The target is the N-terminal domain of dimethylamine corrinoid protein 1, a B12-binding protein from Methanosarcina acetivorans. The binder is a helical miniprotein of 81 residues.

Target sequence: MSKEELLQELAGAVITCKKDAVLAAVEKAKGELDPSEIIEKGLAAGMNEVGVLFERGKLFLPHVMMAADAMTAGVEALKDLMPEGSASSK

Starting binder: SRLVRRKARRARRLNVNDEREVERFIREVVGQVEPDATEEEIEEVVRIVFRRLGGNPIAFAYFIELLAGKMERNAERAAQQ

Folding the sequences together gives this model.
Amino acid sequence: MSKEELLQELAGAVITCKKDAVLAAVEKAKGELDPSEIIEKGLAAGMNEVGVLFERGKLFLPHVMMAADAMTAGVEALKDLMPEGSASSK
Amino acid sequence: SRLVRRKARRARRLNVNDEREVERFIREVVGQVEPDATEEEIEEVVRIVFRRLGGNPIAFAYFIELLAGKMERNAERAAQQ
């Protein structure tokens, strides 16, 4: 899959609040994208779309909470790839 | 845009490690968007936030930003009427 398709899958999984889909998309993306890209361009892009829909009254608080929970699962799955060490960008 | 910048400023004003401040904020949002929410429902929201999101500052920050944006949009709508 292209990097753009992976990012769209990550975002879509968050928007639909599918924790299993987020984890699967993260696993696919690990070999192709940096963890920061997965988070900021994939998972967070999905949360931003949820936010747009929430502000417009198209989604409600339970959906926002489930999306955030799904994103949390994805971020936690990436912790093994972001250890404190020589490869840190900070 | 102006709404995005206001949302970011509101999230920065919240002390996300202050459970009482976060709980007060969540109760305020729920009261606006779900006026019929029970105390049990509100407490469940607060519990989920701290248990599932509180240990993950990235996801928590995005969640708080979304709530702050909704509050600002509701306030703008009320001011127009």

The site is almost entirely helical. It includes the target's nonpolar Met47, Phe54, Leu61, Val64, Met65, Ala68 and Met71, along with its polar Thr72 and acidic Glu55, Asp69 and Glu76. All structures and outcomes here are computed rather than measured, with each substitution judged by how a prediction model rates the interface. Each mutant is compared with its parent, the best design up to that point.

## Leu53His

Histidine replaces Leu53 in the binder's third helix. The starting design has no reliable placement on the target, so the leucine's partners are unknown. Predicted binding is weaker. The mutant cannot be placed with confidence either, which leaves no contacts to explain the loss.

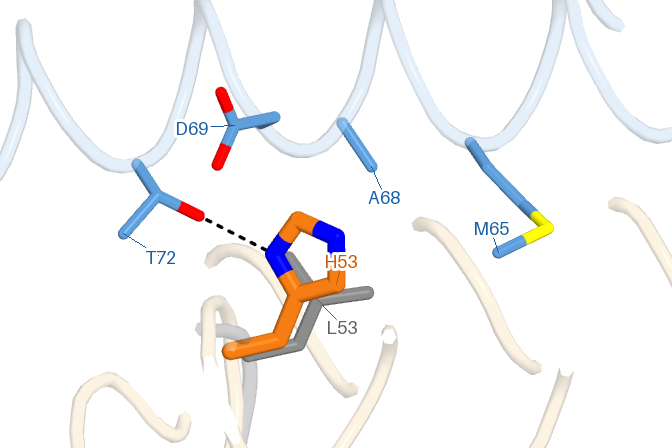
Leu53His, with the old side chain in gray, the new one in orange, and target Met65, Ala68, Asp69 and Thr72 in blue. Here and below, any dashes link polar atoms that lie close in one sampled model; the text follows the consensus of the predictions, so the two can differ.

## Leu53Trp

The same leucine becomes tryptophan, a much larger aromatic residue. This mutant underperforms in silico, and its position stays uncertain. The starting design may accommodate leucine more easily than either ring, though no dependable contacts support that inference.

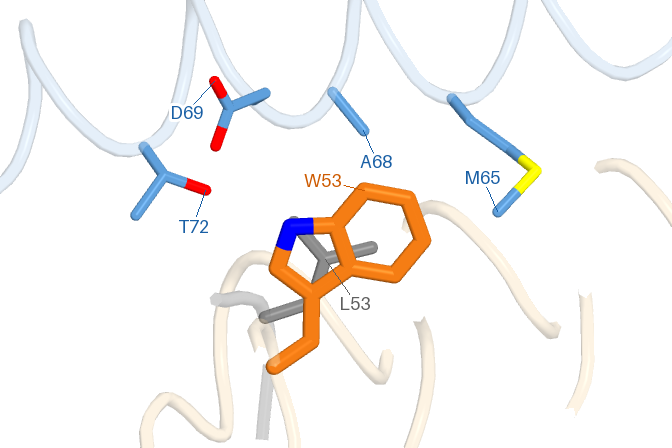
Leu53Trp beside target Met65, Ala68, Asp69 and Thr72.

## Ile58Leu

In the binder's fourth helix, Ile58, with no assignable contacts, becomes leucine. Predicted affinity is lower, and the binding mode is still unresolved. Since these residues are isomers, the difference probably comes from where the side chain branches.

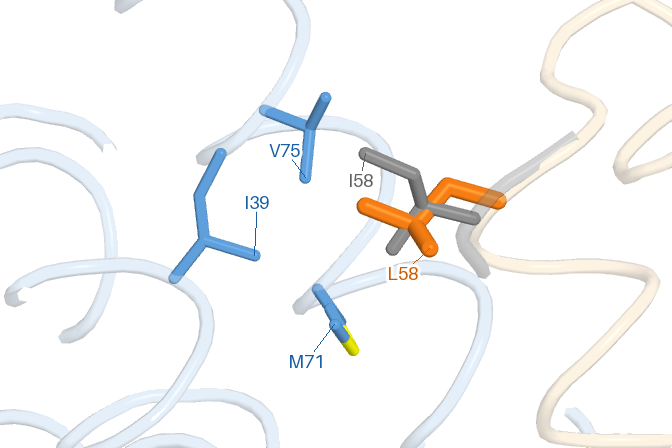
Ile58Leu near target Ile39, Met71 and Val75.

## Phe63Val

Binder Phe63, another fourth-helix residue with undetermined partners, gives up its ring for a small valine. Predicted binding weakens. No trustworthy arrangement emerges, so lost nonpolar surface is only a possible cause.

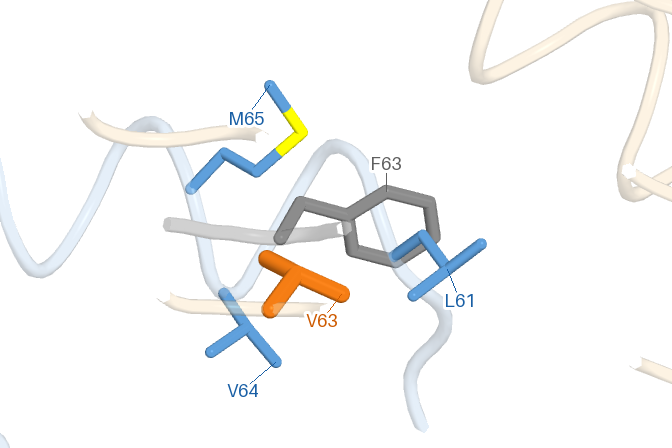
Phe63Val near target Leu61, Val64 and Met65, with the old binder laid onto the new pose.

## Arg77Glu

This substitution reverses the charge of Arg77, which lies near the binder's C-terminus and has no known partner. Predicted affinity is about the same, and arginine stays. The complex remains poorly defined, with no sign that this charge matters.

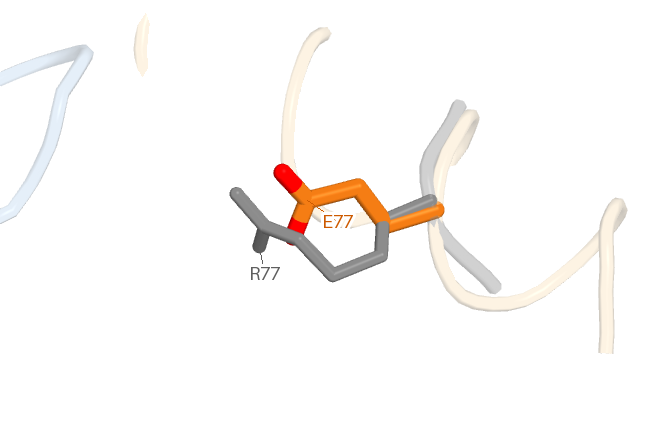
Arg77Glu, with no target residue near enough to draw.

## Lys70Thr

Threonine takes the place of binder Lys70 in the fourth helix, where the parent's contacts are uncertain. The mutant underperforms in silico and finds no settled position. Losing a long, positive side chain could hurt against a site bearing acidic residues, as could threonine's lower helix propensity.

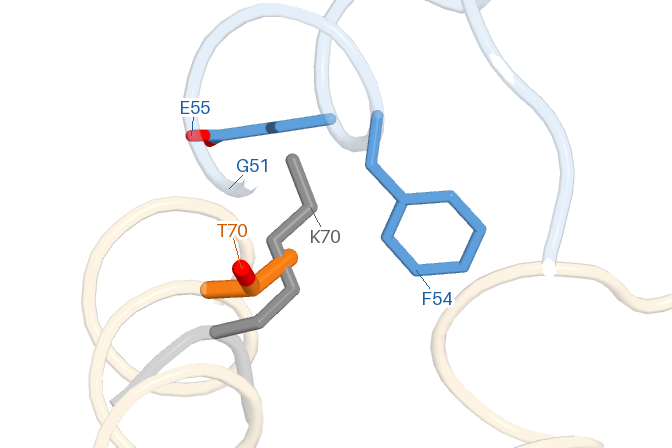
Lys70Thr near target Gly51, Phe54 and Glu55, with the old binder superimposed on the new pose.

## Ala59Thr

Ala59, early in the binder's fourth helix and without established contacts, becomes threonine. Predicted binding is stronger, and this mutant becomes the parent.

The binder now takes a credible position. Its Thr59 rests against target Ala68, Met71 and Thr72 and forms a hydrogen bond with Thr72. Threonine offers both a methyl group and a hydroxyl, which plausibly suits a spot where nonpolar surface meets a polar side chain.

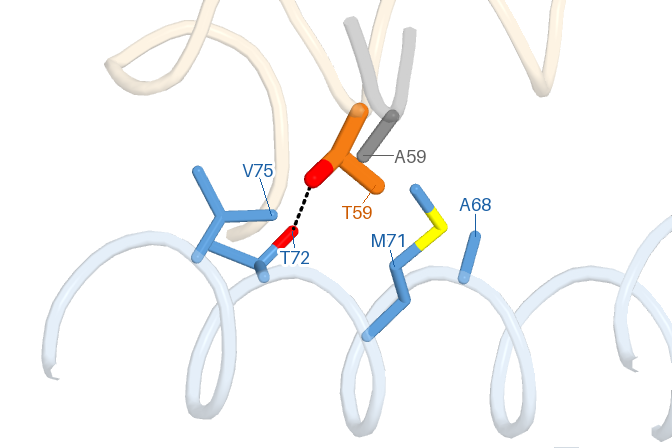
Ala59Thr among target Ala68, Met71, Thr72 and Val75.

## Tyr62Leu

Binder Tyr62, which lies against target Ala44 and Met71 from the fourth helix, changes to leucine. Predicted affinity is essentially unchanged, so the parent keeps tyrosine.

Leucine retains those partners and adds target Met47. Elsewhere, the backbone of binder Gly55 gains a hydrogen bond to target Lys79, while binder Asn56 loses its bond to target Glu76. Binder Ile58 shifts from target Val75 to Ile39, and binder Val45 leaves target Leu61. These changes may cancel, and an aromatic ring appears optional here.

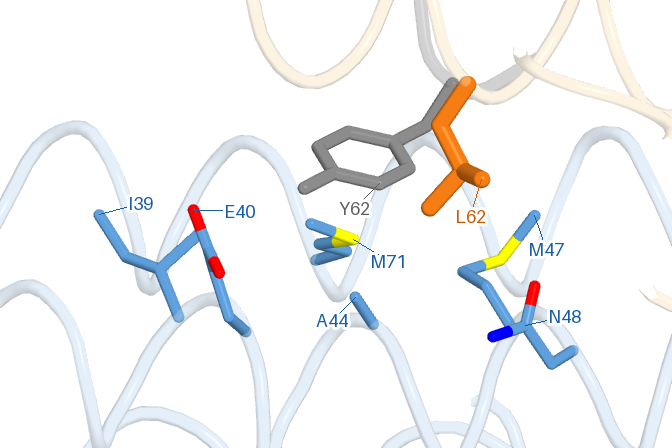
Tyr62Leu with nearby target residues, including Ala44, Met47 and Met71.

## Asn56Val

Valine replaces Asn56, in the loop between the binder's third and fourth helices. The asparagine touches target Thr72 and hydrogen-bonds to target Glu76. Predicted affinity is lower, and the binder no longer docks convincingly. Valine's side chain cannot make that bond, and its branching may also suit the loop's backbone poorly.

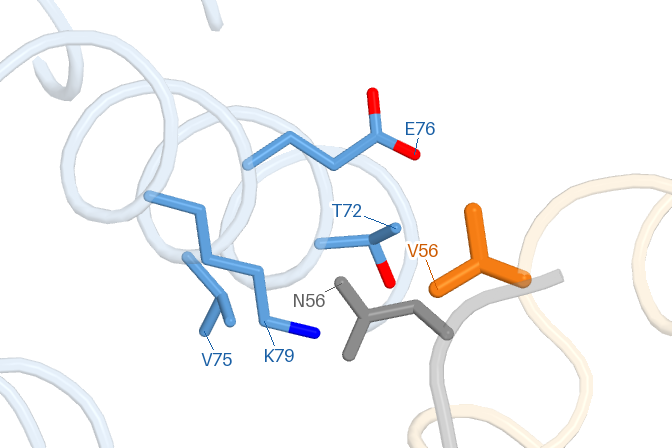
Asn56Val beside target Thr72, Val75, Glu76 and Lys79.

## Ile48Glu

Ile48, in the binder's third helix and in contact with target Met65, becomes glutamate. The mutant outperforms its parent in silico and is carried forward.

Glu48 still touches the methionine and gains no salt bridge to the target, while binder Val45 loses its own contact with Met65. The contacts do not explain the gain. A charged residue that favors helices may simply suit this part of the binder.

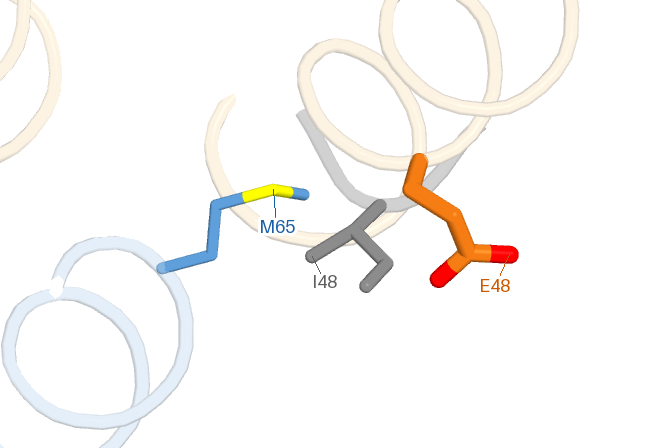
Ile48Glu next to target Met65.

## Leu66Ile

Isoleucine replaces binder Leu66, a fourth-helix residue that meets target Val50 and Gly51. Predicted affinity rises, and the substitution is kept.

Ile66 stays on target Gly51, leaves Val50, and reaches Met47, Phe54 and Val64. Binder Phe63 also takes over the contact with target Ala68 from binder Thr59. Glycine leaves a hollow on a helix surface, and isoleucine's shape likely fits this one and its nonpolar rim better.

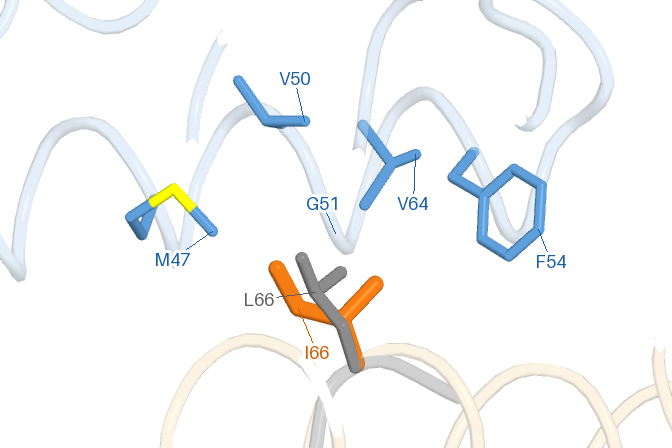
Leu66Ile among target Met47, Val50, Gly51, Phe54 and Val64.

## Val16Leu

Val16 sits in a binder loop and makes no persistent contact with the target. With leucine there, predicted binding is stronger, giving a new parent.

Leu16 does not engage the target consistently either, although binder Thr59 regains target Ala68 and loses Met71. The benefit is presumably indirect, perhaps arising from packing within the binder.

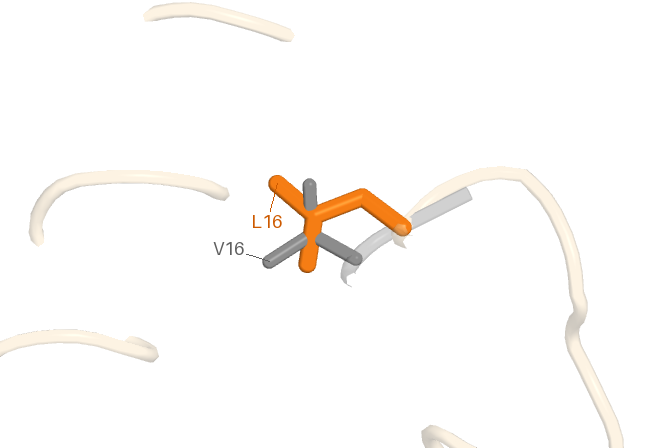
Val16Leu, with no target residue within drawing range.

## Thr59Ala

Binder Thr59, now touching target Ala68 and Thr72 and hydrogen-bonded to the latter, reverts to alanine. Predicted affinity is slightly lower, so threonine remains.

Ala59 contacts target Met71 and Thr72 without the hydrogen bond. Binder Arg2 and Arg5 gain hydrogen bonds to target Asn48, and binder Glu48 settles against target Met65. Meanwhile binder Val49 leaves that methionine, and binder Ile58 leaves target Ile39. The hydroxyl appears helpful, but with the other retained substitutions present, a defined pose no longer depends on it.

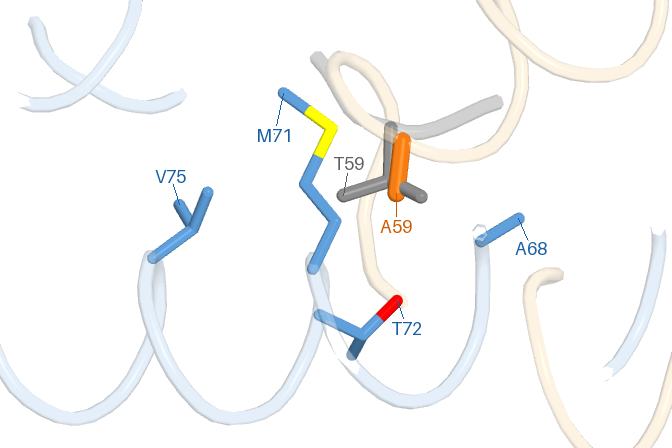
Thr59Ala among target Ala68, Met71, Thr72 and Val75.

## Glu48Leu

Leucine replaces binder Glu48, which only grazes target Met65 in this parent. The mutant underperforms in silico.

Leu48 does sit against the methionine. Binder Arg10 gains a salt bridge to target Glu55, and binder Thr59 trades target Ala68 for Met71. Target Asp69 picks up binder Leu53 but loses its salt bridge with binder Arg52, which may contribute to the decline. Both isoleucine and leucine trail glutamate at position 48 despite touching target Met65, suggesting that polarity is worth more here than nonpolar contact.

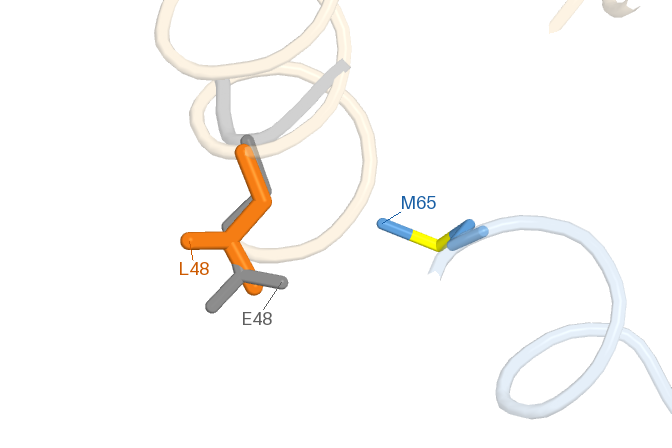
Glu48Leu next to target Met65.

## Leu67Tyr

Binder Leu67, which leans on target Phe54 from the fourth helix, becomes tyrosine. Predicted binding is far weaker, and the binder's placement becomes unreliable. The longer, rigid side chain and its hydroxyl probably cannot fit where leucine does, although a specific clash cannot be established.

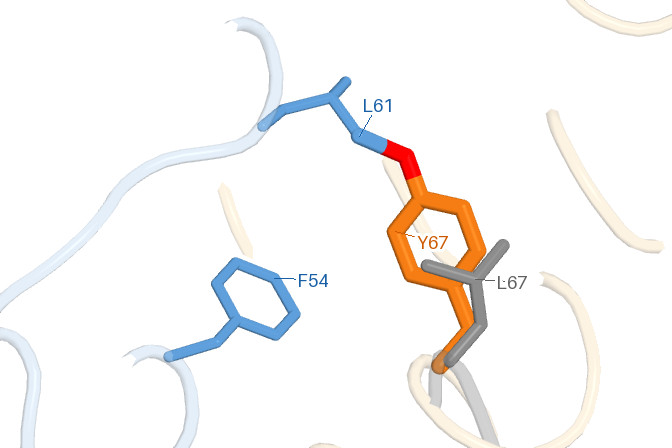
Leu67Tyr near target Phe54 and Leu61.

## Leu53Phe

Phenylalanine replaces binder Leu53, which in this parent contacts target Ala68. The two designs perform about equally in silico, and leucine is retained.

Phe53 spreads across target Met65, Ala68 and Asp69. Binder Arg52 gains packing against target Met65 and Asp69, as does binder Ile58 against target Val75. However, binder Val49, Thr59 and Phe63 lose packing against target Met65, Thr72 and Ala68, respectively. The ring seems to redistribute contact without a net benefit.

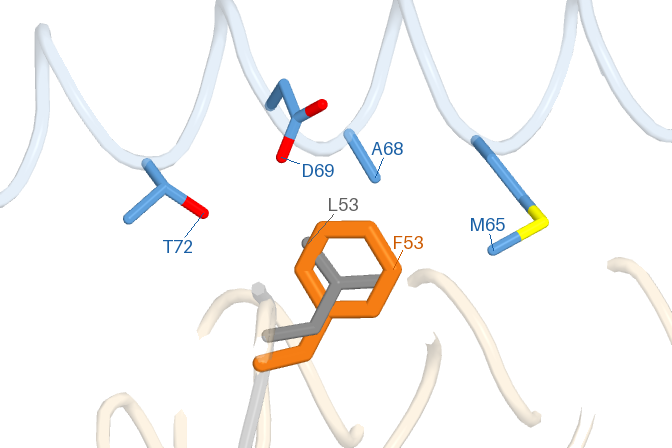
Leu53Phe beside target Met65, Ala68, Asp69 and Thr72.

## The resulting design

The best design is the Val16Leu mutant, which also carries Ala59Thr, Ile48Glu and Leu66Ile. It far outperforms the starting binder in silico, though its interface is predicted with only moderate confidence.

Final binder: SRLVRRKARRARRLNLNDEREVERFIREVVGQVEPDATEEEIEEVVREVFRRLGGNPITFAYFIEILAGKMERNAERAAQQ

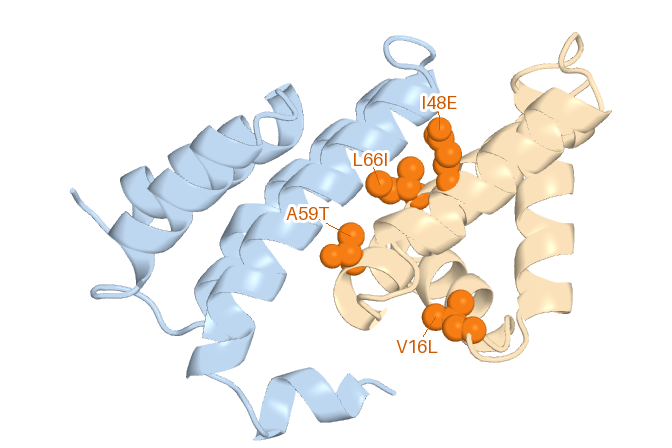
The final complex, with the target in pale blue, the binder in pale orange, and side chains that differ from the start as orange spheres.

## What the target wants

The predictions favor a binder helix that lays closely fitted nonpolar side chains across the site. Binder Phe63 covers target Leu61, Val64, Met65 and Ala68, binder Ile66 lies over target Gly51 and its neighbors, and binder Leu67 meets target Phe54. Shape appears to count, since isoleucine is preferred to leucine at 66 and, in the starting design, at 58. Position 62, facing target Ala44 and Met71, accepts tyrosine or leucine. On the third helix, binder Val49 touches target Met65, and position 53 accepts leucine or phenylalanine against target Ala68.

Around this core, the predictions favor polar partners: threonine at 59 for target Thr72 and asparagine at 56 for target Glu76. In the final model, binder Arg52 and Arg73 form salt bridges with target Asp69 and Glu55, respectively, though neither arginine is tested by substitution. Binder Lys70 hydrogen-bonds to the backbone of target Phe54 and Glu55. Glutamate at 48 and leucine at 16 are also favored, for reasons the contacts leave open.

The predictions argue most strongly against tyrosine at binder position 67, and also against valine at 56 and leucine or isoleucine at 48. Valine at 63, threonine at 70, and histidine or tryptophan at 53 are disfavored too, although that evidence comes from designs whose placement on the target is uncertain.